# A minibinder against a bacterial DUF2958 protein, swap by swap

The starting design is an 80-residue helical minibinder set against a bacterial DUF2958 domain-containing protein, on a surface made mostly of loops.

Target sequence: MDEIAQTPMPLLTSNQREQLLANGRQPGRDHVPVVKFFNPVGIGTWLATELDADNDTCFGLADLGFPEIGSFSLEELASLSLPFGMHIERDILFTAVYPLSAYAEAAHEAGSITTAIRILSNAARLGARRGPDAFPPLAETRNPIGTHRANAPPSSASSA

Starting binder sequence: MLTPEELERQQEFQRGRYRKLAAALKRPENKEELARIVPGVDVDDFIRAAEQAAQPGASEAQKARMGSYMDELRRGVAAQ

Computed backbone of the complex, before any changes:
């Protein structure tokens, strides 16, 4: 075991796990993202809103070059081997005030989750300055029809 | 917004990341890999910057210098 001396940061706090599980029991709702994960040395940003009863399958918004709503595995993220012994990390600076659909819409238009977060943080700041009715509309829609597992591991059609 | 406890926790995780990175980069094969990922980087300076930023009393300038190196590393990884 060449990795026994390393202890990566936990991807979820106990509170975040319980909130994600509670959201997962209400899958028809447009939840506010609970947690953001990111690759500290490359591409990869994930917003999670729900966690299934398997304690592994998240639902949310993932960006490995193009933003996509869908499911992703915590175990897969936790097991990723990055250069120099680095790991996927949780962004402890992340806060969200809009439903997932707003982040997905903004990310789709901007081409990245990171830019979407900036846009929506600015919107929240401007809304606070203008008064109580200045917030962007909260979307109740989940995901577009036909959405499937976001950024699933590639299955090369010609090689497979 | 970060509470003082959240800020200390963030800084603790960041120091841990830099400590592990500095240790890993002392191996010759990892020095060569870093130089390949970030062409032209001063590998020994990168290691020293990581070690300095890993200290609990690191200055804002030391943290910013390591932040710049991490930006270079991220760009280099993305170019692969």
């Amino acid at each position: 075991m060449d990795e026994i001396a390393q202890t990566p940061m936990p991807l979820l706090t106990s509170n975040q796990r319980e909130q994600l599980l509670a959201n997962g029991r209400q899958p028809g709702r447009d939840h506010v993202p609970v947690v953001k994960f990111f690759n500290p040395v490359g591409i990869g940003t994930w917003l999670a809103t729900e966690l299934d009863a398997d304690n592994d399958t998240c639902f949310g918004l993932a960006d490995l070059g193009f933003p996509e709503i869908g499911s992703f595995s915590l175990e897969e993220l936790a097991s990723l081997s990055l250069p120099f012994g680095m790991h996927i990390e949780r962004d402890i600076l992340f806060t969200a005030v809009y439903p997932l659909s707003a982040y997905a819409e903004a990310a789709h238009e901007a081409g990245s989750i990171t830019t979407a977060i900036r846009i929506l943080s600015n919107a929240a700041r401007l809304g606070a300055r203008r008064g109580p009715d200045a917030f962007p509309p909260l979307a109740e829609t989940r995901n577009p029809i036909g959405t499937h597992r976001a950024n699933a591991p590639p299955s090369s059609a010609s090689s497979a | 917004m970060l509470t003082p406890e959240e800020l200390e926790r963030q800084q603790e995780f960041q120091r841990g990341r830099y400590r592990k990175l500095a240790a890993a980069l002392k191996r010759p094969e990892n020095k060569e890999e870093l130089a390949r990922i970030v062409p032209g980087v001063d590998v020994d300076d990168f290691i020293r910057a990581a070690e300095q930023a890993a200290q609990p009393g690191a200055s804002e300038a030391q943290k910013a210098r390591m932040g710049s190196y991490m930006d270079e590393l991220r760009r280099g990884v993305a170019a692969q």

The binder gathers several side chains around F84, in one of the target's loops: L21, A24 and L25 from helix 1, N30, E33, L34 and I37 from helix 2, and L73 from helix 4. L21 also reaches target M86. On helix 4, L73, R74 and V77 lie along the target loop running from P40 to G42. Toward the binder's N terminus, R17 makes a salt bridge with target E89, F13 rests on target M9, Q10 meets target I92 and L93, and L2 also touches target L93.

The structures and the effects on binding described here are all computed, not measured. Residues belong to the binder unless marked as the target's, and each round is built on the running best.

## Helix 1 and its face toward the target

Round 1. Introducing Q10E/R17E into the starting binder greatly increases its predicted affinity for the target. Both swaps put an acid on helix 1. Position 10 leaves target I92 and L93 for a salt bridge with target R118, while position 17 gives up its bridge to target E89 and now holds a like charge beside it.

That looks like a poor trade locally, but the binder also shifts. F13 leaves target M9 and settles against target F38, I92 and L93, a hydrophobic patch well suited to a phenyl ring, and A24 eases off target F84. The new seat for F13 may outweigh the repulsion, though neither swap can be credited alone. Both are carried forward.

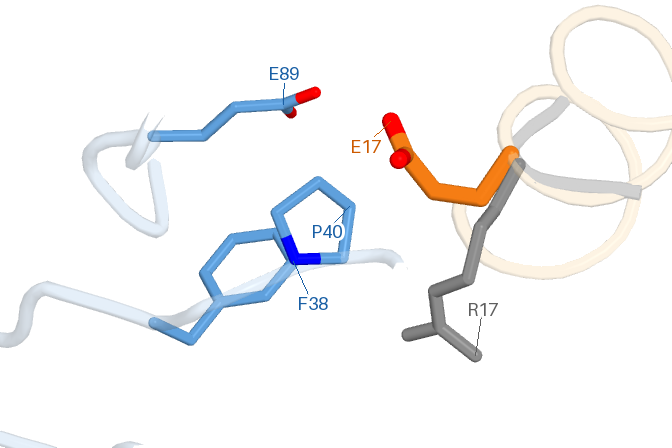
R17E near target F38, P40 and E89, with the old side chain in gray, the new one in orange and target residues in blue. Here and below, any dashes link polar atoms that lie close in one sampled model; some don't hold up in repeat predictions, and the text doesn't count them.

Round 2. With L25R, the binder's modelled hold on the target loosens drastically. L25 is one of the helix 1 side chains against target F84, and with arginine there the binder can no longer be placed reliably. There are no new contacts to interpret, but a charged group is presumably costly in a hydrophobic pocket around an aromatic ring. Leucine stays.

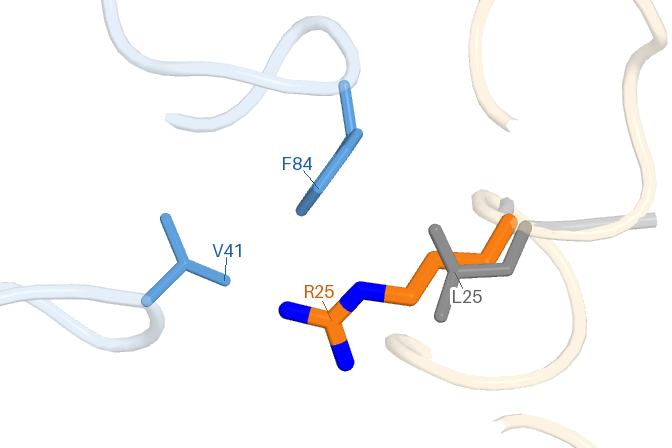
L25R with target V41 and F84.

## The periphery of the binding face

Round 3. Judged against the running best, K63L confers much weaker predicted binding. Neither lysine nor leucine at this helix 4 position keeps a steady contact with the target, yet the binder moves. R74 picks up target V41, F13 loses target F38 and L93, and a salt bridge that K20 makes with target E89 in the running best breaks. Those losses fit the outcome, although the contacts do not explain how the swap brings them about. It is dropped.

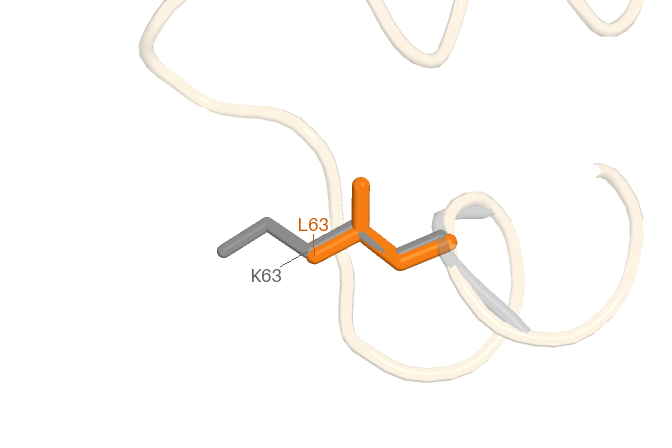
K63L on the binder, with no target residue near enough to be drawn.

Round 4. Relative to the running best, R27E is predicted to strongly disfavor complex formation. This residue sits in the loop after helix 1 and has no lasting target partner with either charge. Again the binder shifts: F13 comes off target I92, and E33 loses both its packing against target P83 and its hydrogen bond to the backbone of target F84. The charge reversal might act through longer-range electrostatics or the shape of the loop, but no direct contact accounts for it. R27 is kept.

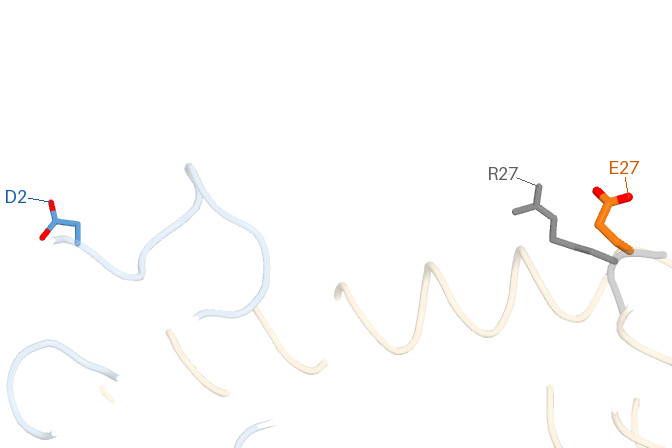
R27E with target D2.

## Against target F84 and the target's P40 to I43 loop

Round 5. The bottom line on L21F is far poorer predicted binding. Phenylalanine at this helix 1 position touches target F84 and M86, just as leucine does, but the binder takes up a different pose. The likely reading is that the broader, stiffer ring cannot reach those partners from the old arrangement, so hydrophobic character alone is not enough here. The running best keeps L21.

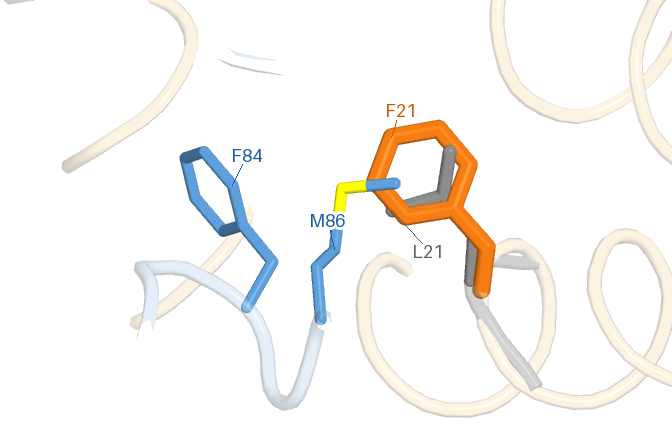
L21F with target F84 and M86.

Round 6. Introducing R74K increases the binder's computed affinity for the target. In the running best, this helix 4 arginine lies against target G42 and I43, whereas lysine lies against target G42 alone. The positive charge is conserved and the contact actually shrinks, so the gain does not come from added packing. Perhaps a slim amine fits beside this loop more easily than a wide guanidinium group. R74K joins Q10E/R17E in the running best.

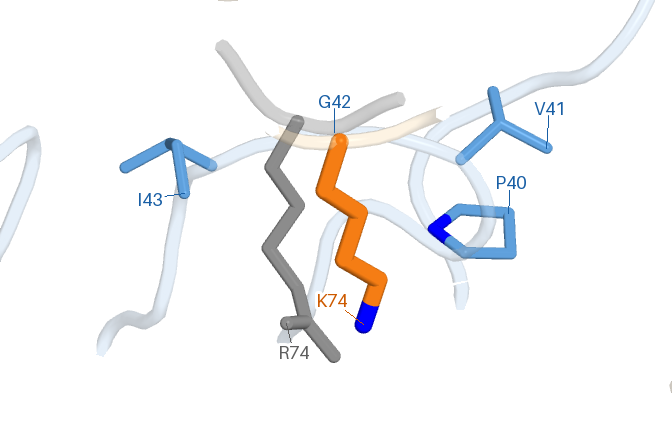
R74K beside target P40, V41, G42 and I43.

## Opposite target F38 and E89

Round 7. With E17Q/K20R, the binder's hold is predicted to loosen sharply. On paper these helix 1 swaps look harmless. Glutamine removes the like charge near target E89 and leans on F38 in a target strand, while arginine preserves the salt bridge from position 20 to target E89. The contacts do not explain the loss, and it cannot be assigned to one swap or the other. Neither is retained.

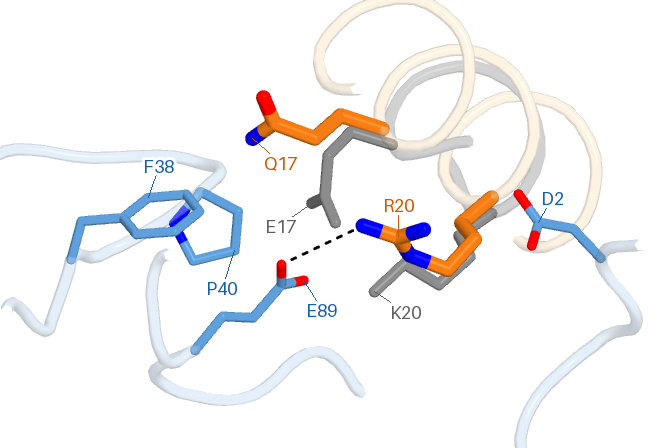
E17Q/K20R with target D2, F38, P40 and E89.

Round 8. Judged against the running best, M1N/E17V confers greatly diminished binding in the prediction. At the N terminus, M1 rests on target N122 and hydrogen-bonds through its backbone to target R125, both in a target helix, and asparagine holds on to neither. Valine at 17 trades the like charge for contact with target F38, and L21 loses target M86.

The release of the N terminus could be responsible, as could the valine. Still, as in round 7, a design that relieves the apparent repulsion at 17 fares badly, which is reason for caution about treating E17 as a flaw. Both swaps are discarded.

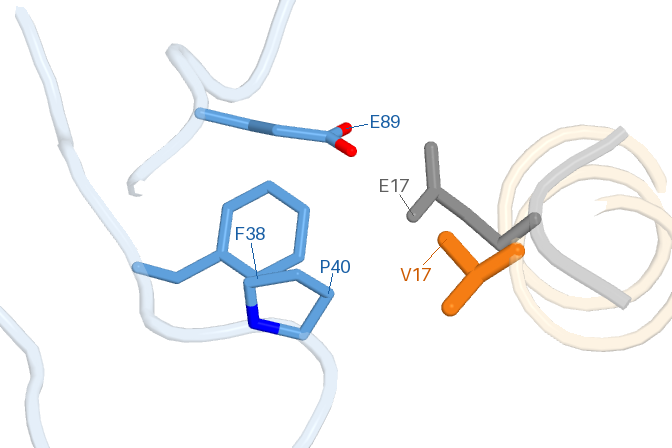
E17V with target F38, P40 and E89.

## Helices 1 and 2 around target F84

Round 9. Relative to the running best, L25P/L34I is expected to heavily disfavor complex formation. Both leucines line the pocket for target F84, and the variant has no trustworthy placement on the target. Proline lacks the amide hydrogen that a helix uses for backbone bonding and may distort helix 1, while the beta-branched isoleucine may reshape the helix 2 wall. Either could spoil the pocket, and both leucines remain.

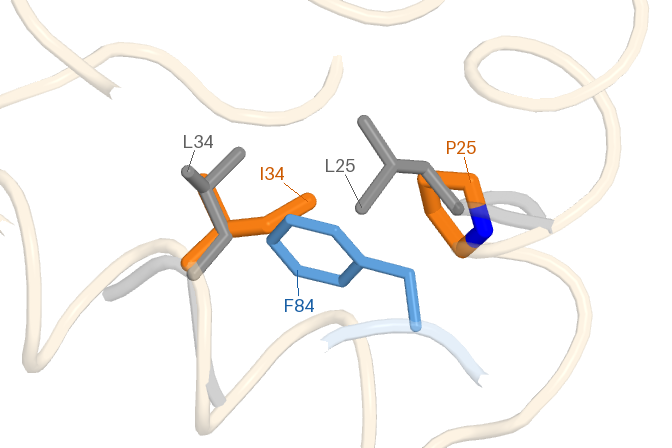
L25P/L34I with target F84.

Round 10. The net result of K20N/I37L is poorer predicted binding. Asparagine is short and neutral, and the salt bridge from position 20 to target E89 disappears. On helix 2, I37 covers target P83 and F84, but leucine reaches only the phenylalanine.

The binder also shifts. F13 leaves target F38 and I92 and returns to target M9, and M1 loses its backbone bond to target R125. E10 gains a salt bridge with target R90 and contact with target I92, apparently too little to compensate. The shares of the two swaps cannot be separated, and neither goes forward.

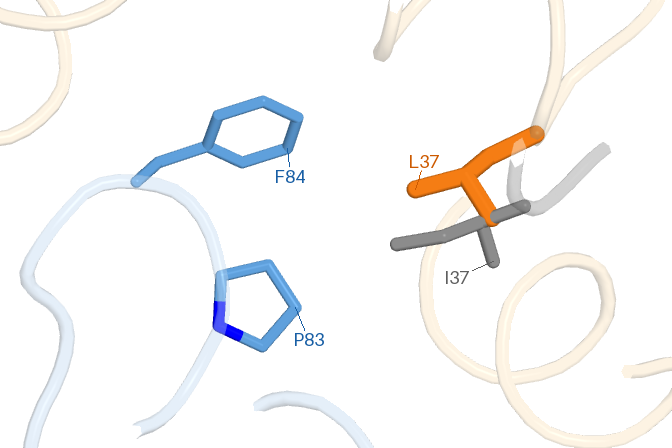
I37L with target P83 and F84.

## Along helices 1 and 4

Round 11. Introducing E10Y greatly decreases predicted affinity. In the present running best, E10 on helix 1 no longer shows its bridge to target R118 and only grazes target L93. Tyrosine finds no stable partner at all. So small a change in contacts does not explain so large a loss. The negative charge may matter at a distance, since E10 pairs with target arginines in other poses. The glutamate stays.

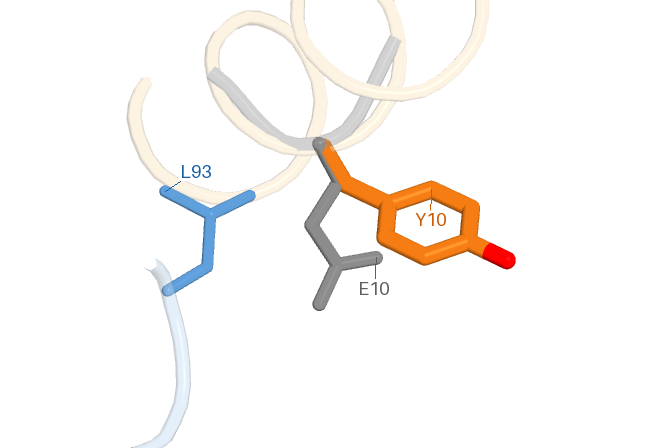
E10Y with target L93.

Round 12. With K20R/K74R, the computed hold on the target becomes much looser. This time arginine at 20 abandons target E89 for a hydrogen bond to the backbone of target T7. The restored R74 moves from target G42 to target V41 and bonds to the backbone of target P40, while the binder shifts and F13 loses target I92.

Undoing round 6 probably contributes. K20R has now appeared in two much weaker variants, with and without its salt bridge, but never alone, so the case against it is circumstantial. Both lysines are kept.

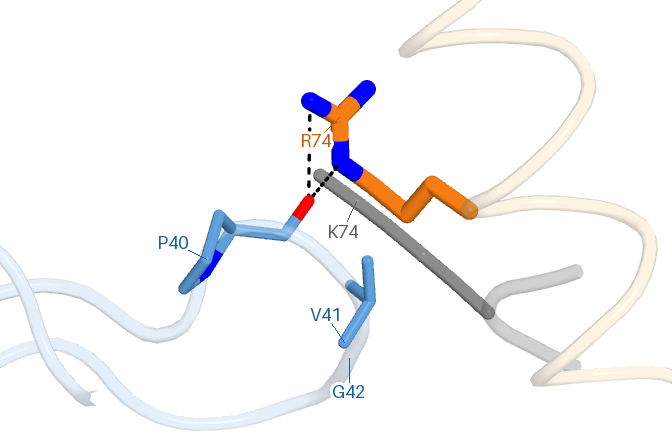
K74R beside target P40, V41 and G42.

Round 13. Judged against the running best, A24F confers far weaker modelled binding. A24 sits on helix 1 at the rim of the pocket, just brushing target F84 and M86. Phenylalanine makes fuller contact, with target F84 and G85, and the binder moves. K74 and V77 gain target V41 and E10 bridges to target R90, but F13 loses target F38 and I92, and M1 loses its bond to target R125. The ring seems to buy local packing at the price of displacing the rest of helix 1. Alanine is retained.

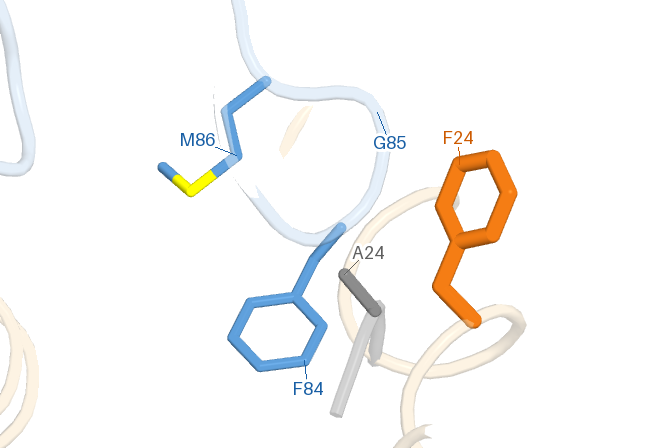
A24F with target F84, G85 and M86.

Round 14. Relative to the running best, R19D is predicted to leave complex formation essentially unaffected. Neither side chain at this helix 1 position engages the target in a sustained way, which is consistent with a site that tolerates either charge. With nothing gained, the running best keeps R19.

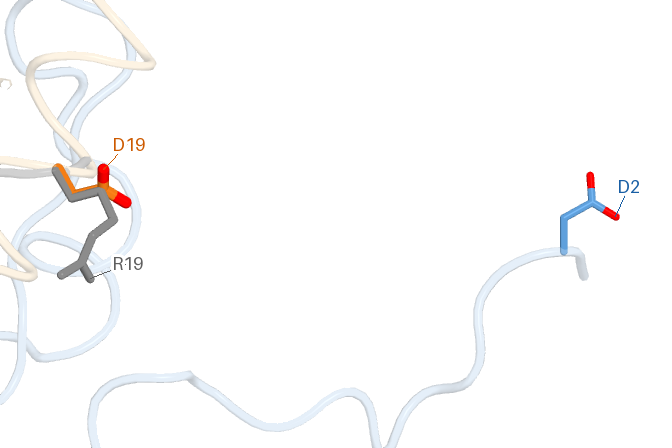
R19D with target D2.

## The binder's N terminus

Round 15. The bottom line on L2K is improved predicted binding. In the running best, L2 in the N-terminal loop only skims target R125, whereas lysine packs against it. Both side chains are positive, so this is no salt bridge. More plausibly their long aliphatic stems lie together while the charged tips stay in water, an arrangement that would suit an exposed edge of the interface. L2K is carried forward with Q10E, R17E and R74K.

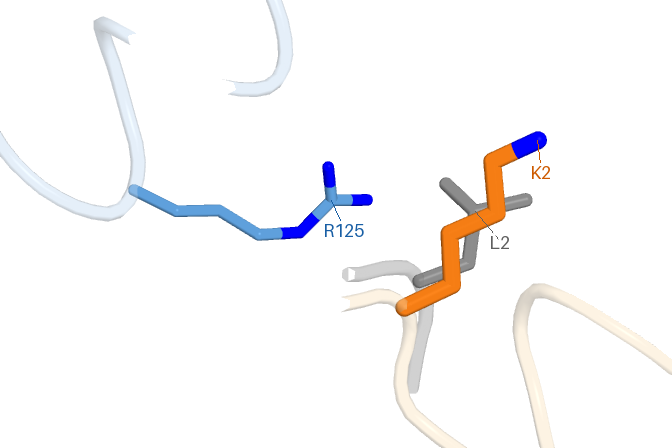
L2K with target R125.

## Helix 4 and the rim of the pocket

Round 16. Introducing L73F decreases the binder's expected affinity. From helix 4, L73 spans two target loops by touching target V41 and F84. Phenylalanine keeps both and adds target P83, but its neighbor K74 loses target G42. The extra bulk may prop this part of the helix away from the target, costing more than the added contact returns. L73 stays.

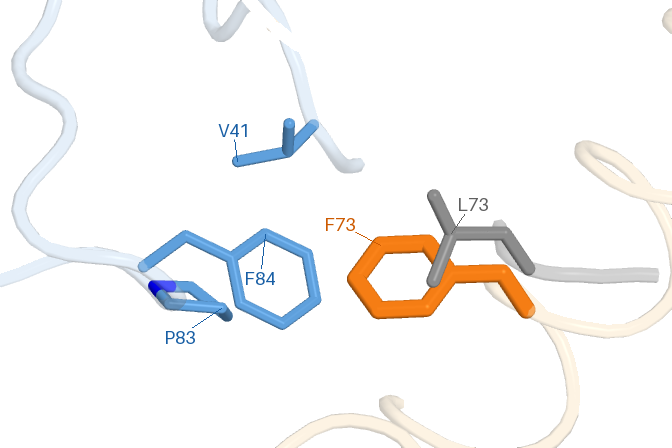
L73F with target V41, P83 and F84.

Round 17. With A24R/V77D, the predicted hold on the target is about the same. Arginine at 24 remains in only glancing contact with target F84 and M86, and now with target G85 too. On helix 4, aspartate at 77 skirts target V41, G42 and P83 as valine does, and also target N39. L21 loses target M86 with no evident net cost. Both sites may be exposed enough to accept a charge, though opposing effects could also cancel. The pair is not adopted.

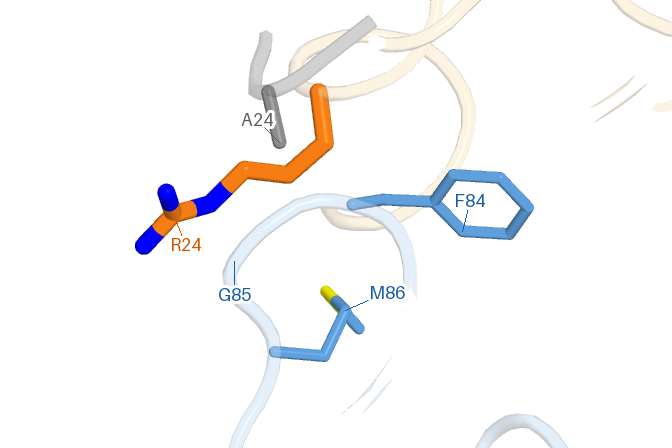
A24R with target F84, G85 and M86.

Round 18. Judged against the running best, A24W confers severely diminished predicted binding. Where alanine lightly touches target F84 and M86, tryptophan leaves the binder without a dependable pose. Size alone does not account for the results at position 24, since arginine is tolerated, at least alongside V77D. A flexible chain can presumably bend away from the target loop, while the rigid rings of phenylalanine and tryptophan cannot. A24 remains.

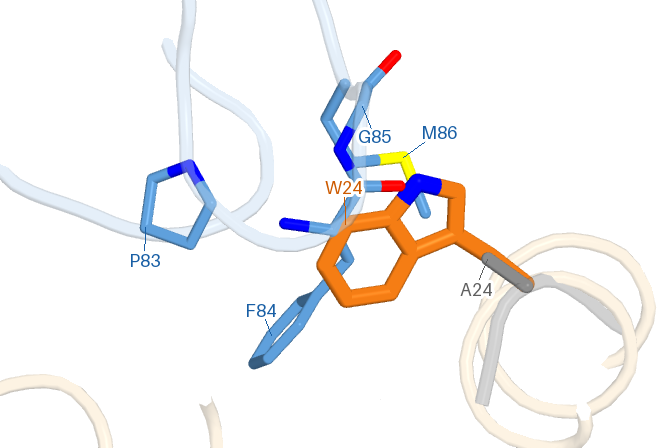
A24W with target P83, F84, G85 and M86.

Round 19. Relative to the running best, Q62I strongly disfavors the modelled complex. Like position 63, this helix 4 site has no persistent target contact before or after the swap, yet the binder shifts. K2 gains a hydrogen bond to the backbone of target I92, and E10 packs against the same residue. Meanwhile E6 loses a salt bridge with target R125, and F13 leaves target F38 and L93. A hydrophobic residue here might alter how the binder's helices sit together, but the contacts do not show a cause. The swap is dropped.

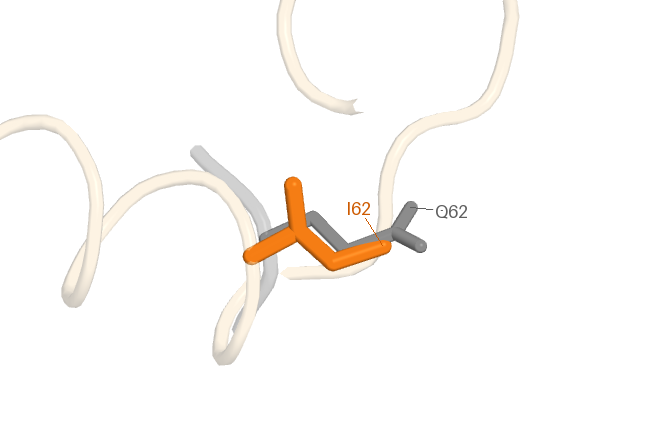
Q62I on the binder, with no target residue near enough to be drawn.

## The whole interface

The best design of the series is L2K/Q10E/R17E/R74K. It is predicted to bind far better than the starting design, and its interface is modelled with confidence.

Final binder sequence: MKTPEELEREQEFQRGEYRKLAAALKRPENKEELARIVPGVDVDDFIRAAEQAAQPGASEAQKARMGSYMDELKRGVAAQ

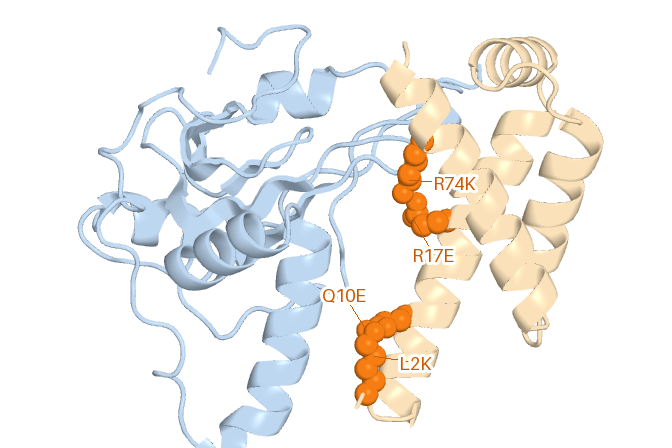
The whole final complex, with the target in pale blue, the binder in pale orange and the side chains of L2K/Q10E/R17E/R74K as orange spheres.

The predictions favor a binder that encloses target F84 in a largely aliphatic pocket. L21, L25, L34, I37 and L73 supply the hydrophobic walls, while N30 and E33 add polar side chains, with E33 bonding to the target backbone. Leucine is preferred to phenylalanine at 21 and 73, and alanine suits the rim at 24. The other anchor appears to be the aromatic F13, seated on target F38, I92 and L93. Many of the weaker variants lose part of that seat, even while gaining contacts elsewhere.

Around these anchors, the favored design has K20 paired with target E89, lysine rather than arginine at 74 against target G42, and M1, K2 and E6 gathered at target R125. It has glutamates at 10 and 17, although E17 lies beside a like charge and its own contribution is never isolated.

The predictions argue against aromatic rings at 10, 21, 24 and 73, against arginine at 25, and probably against proline there too. They also disfavor the hydrophobic swaps at 62 and 63 and the charge reversal at 27, so a position without a steady target contact should not be assumed free to change.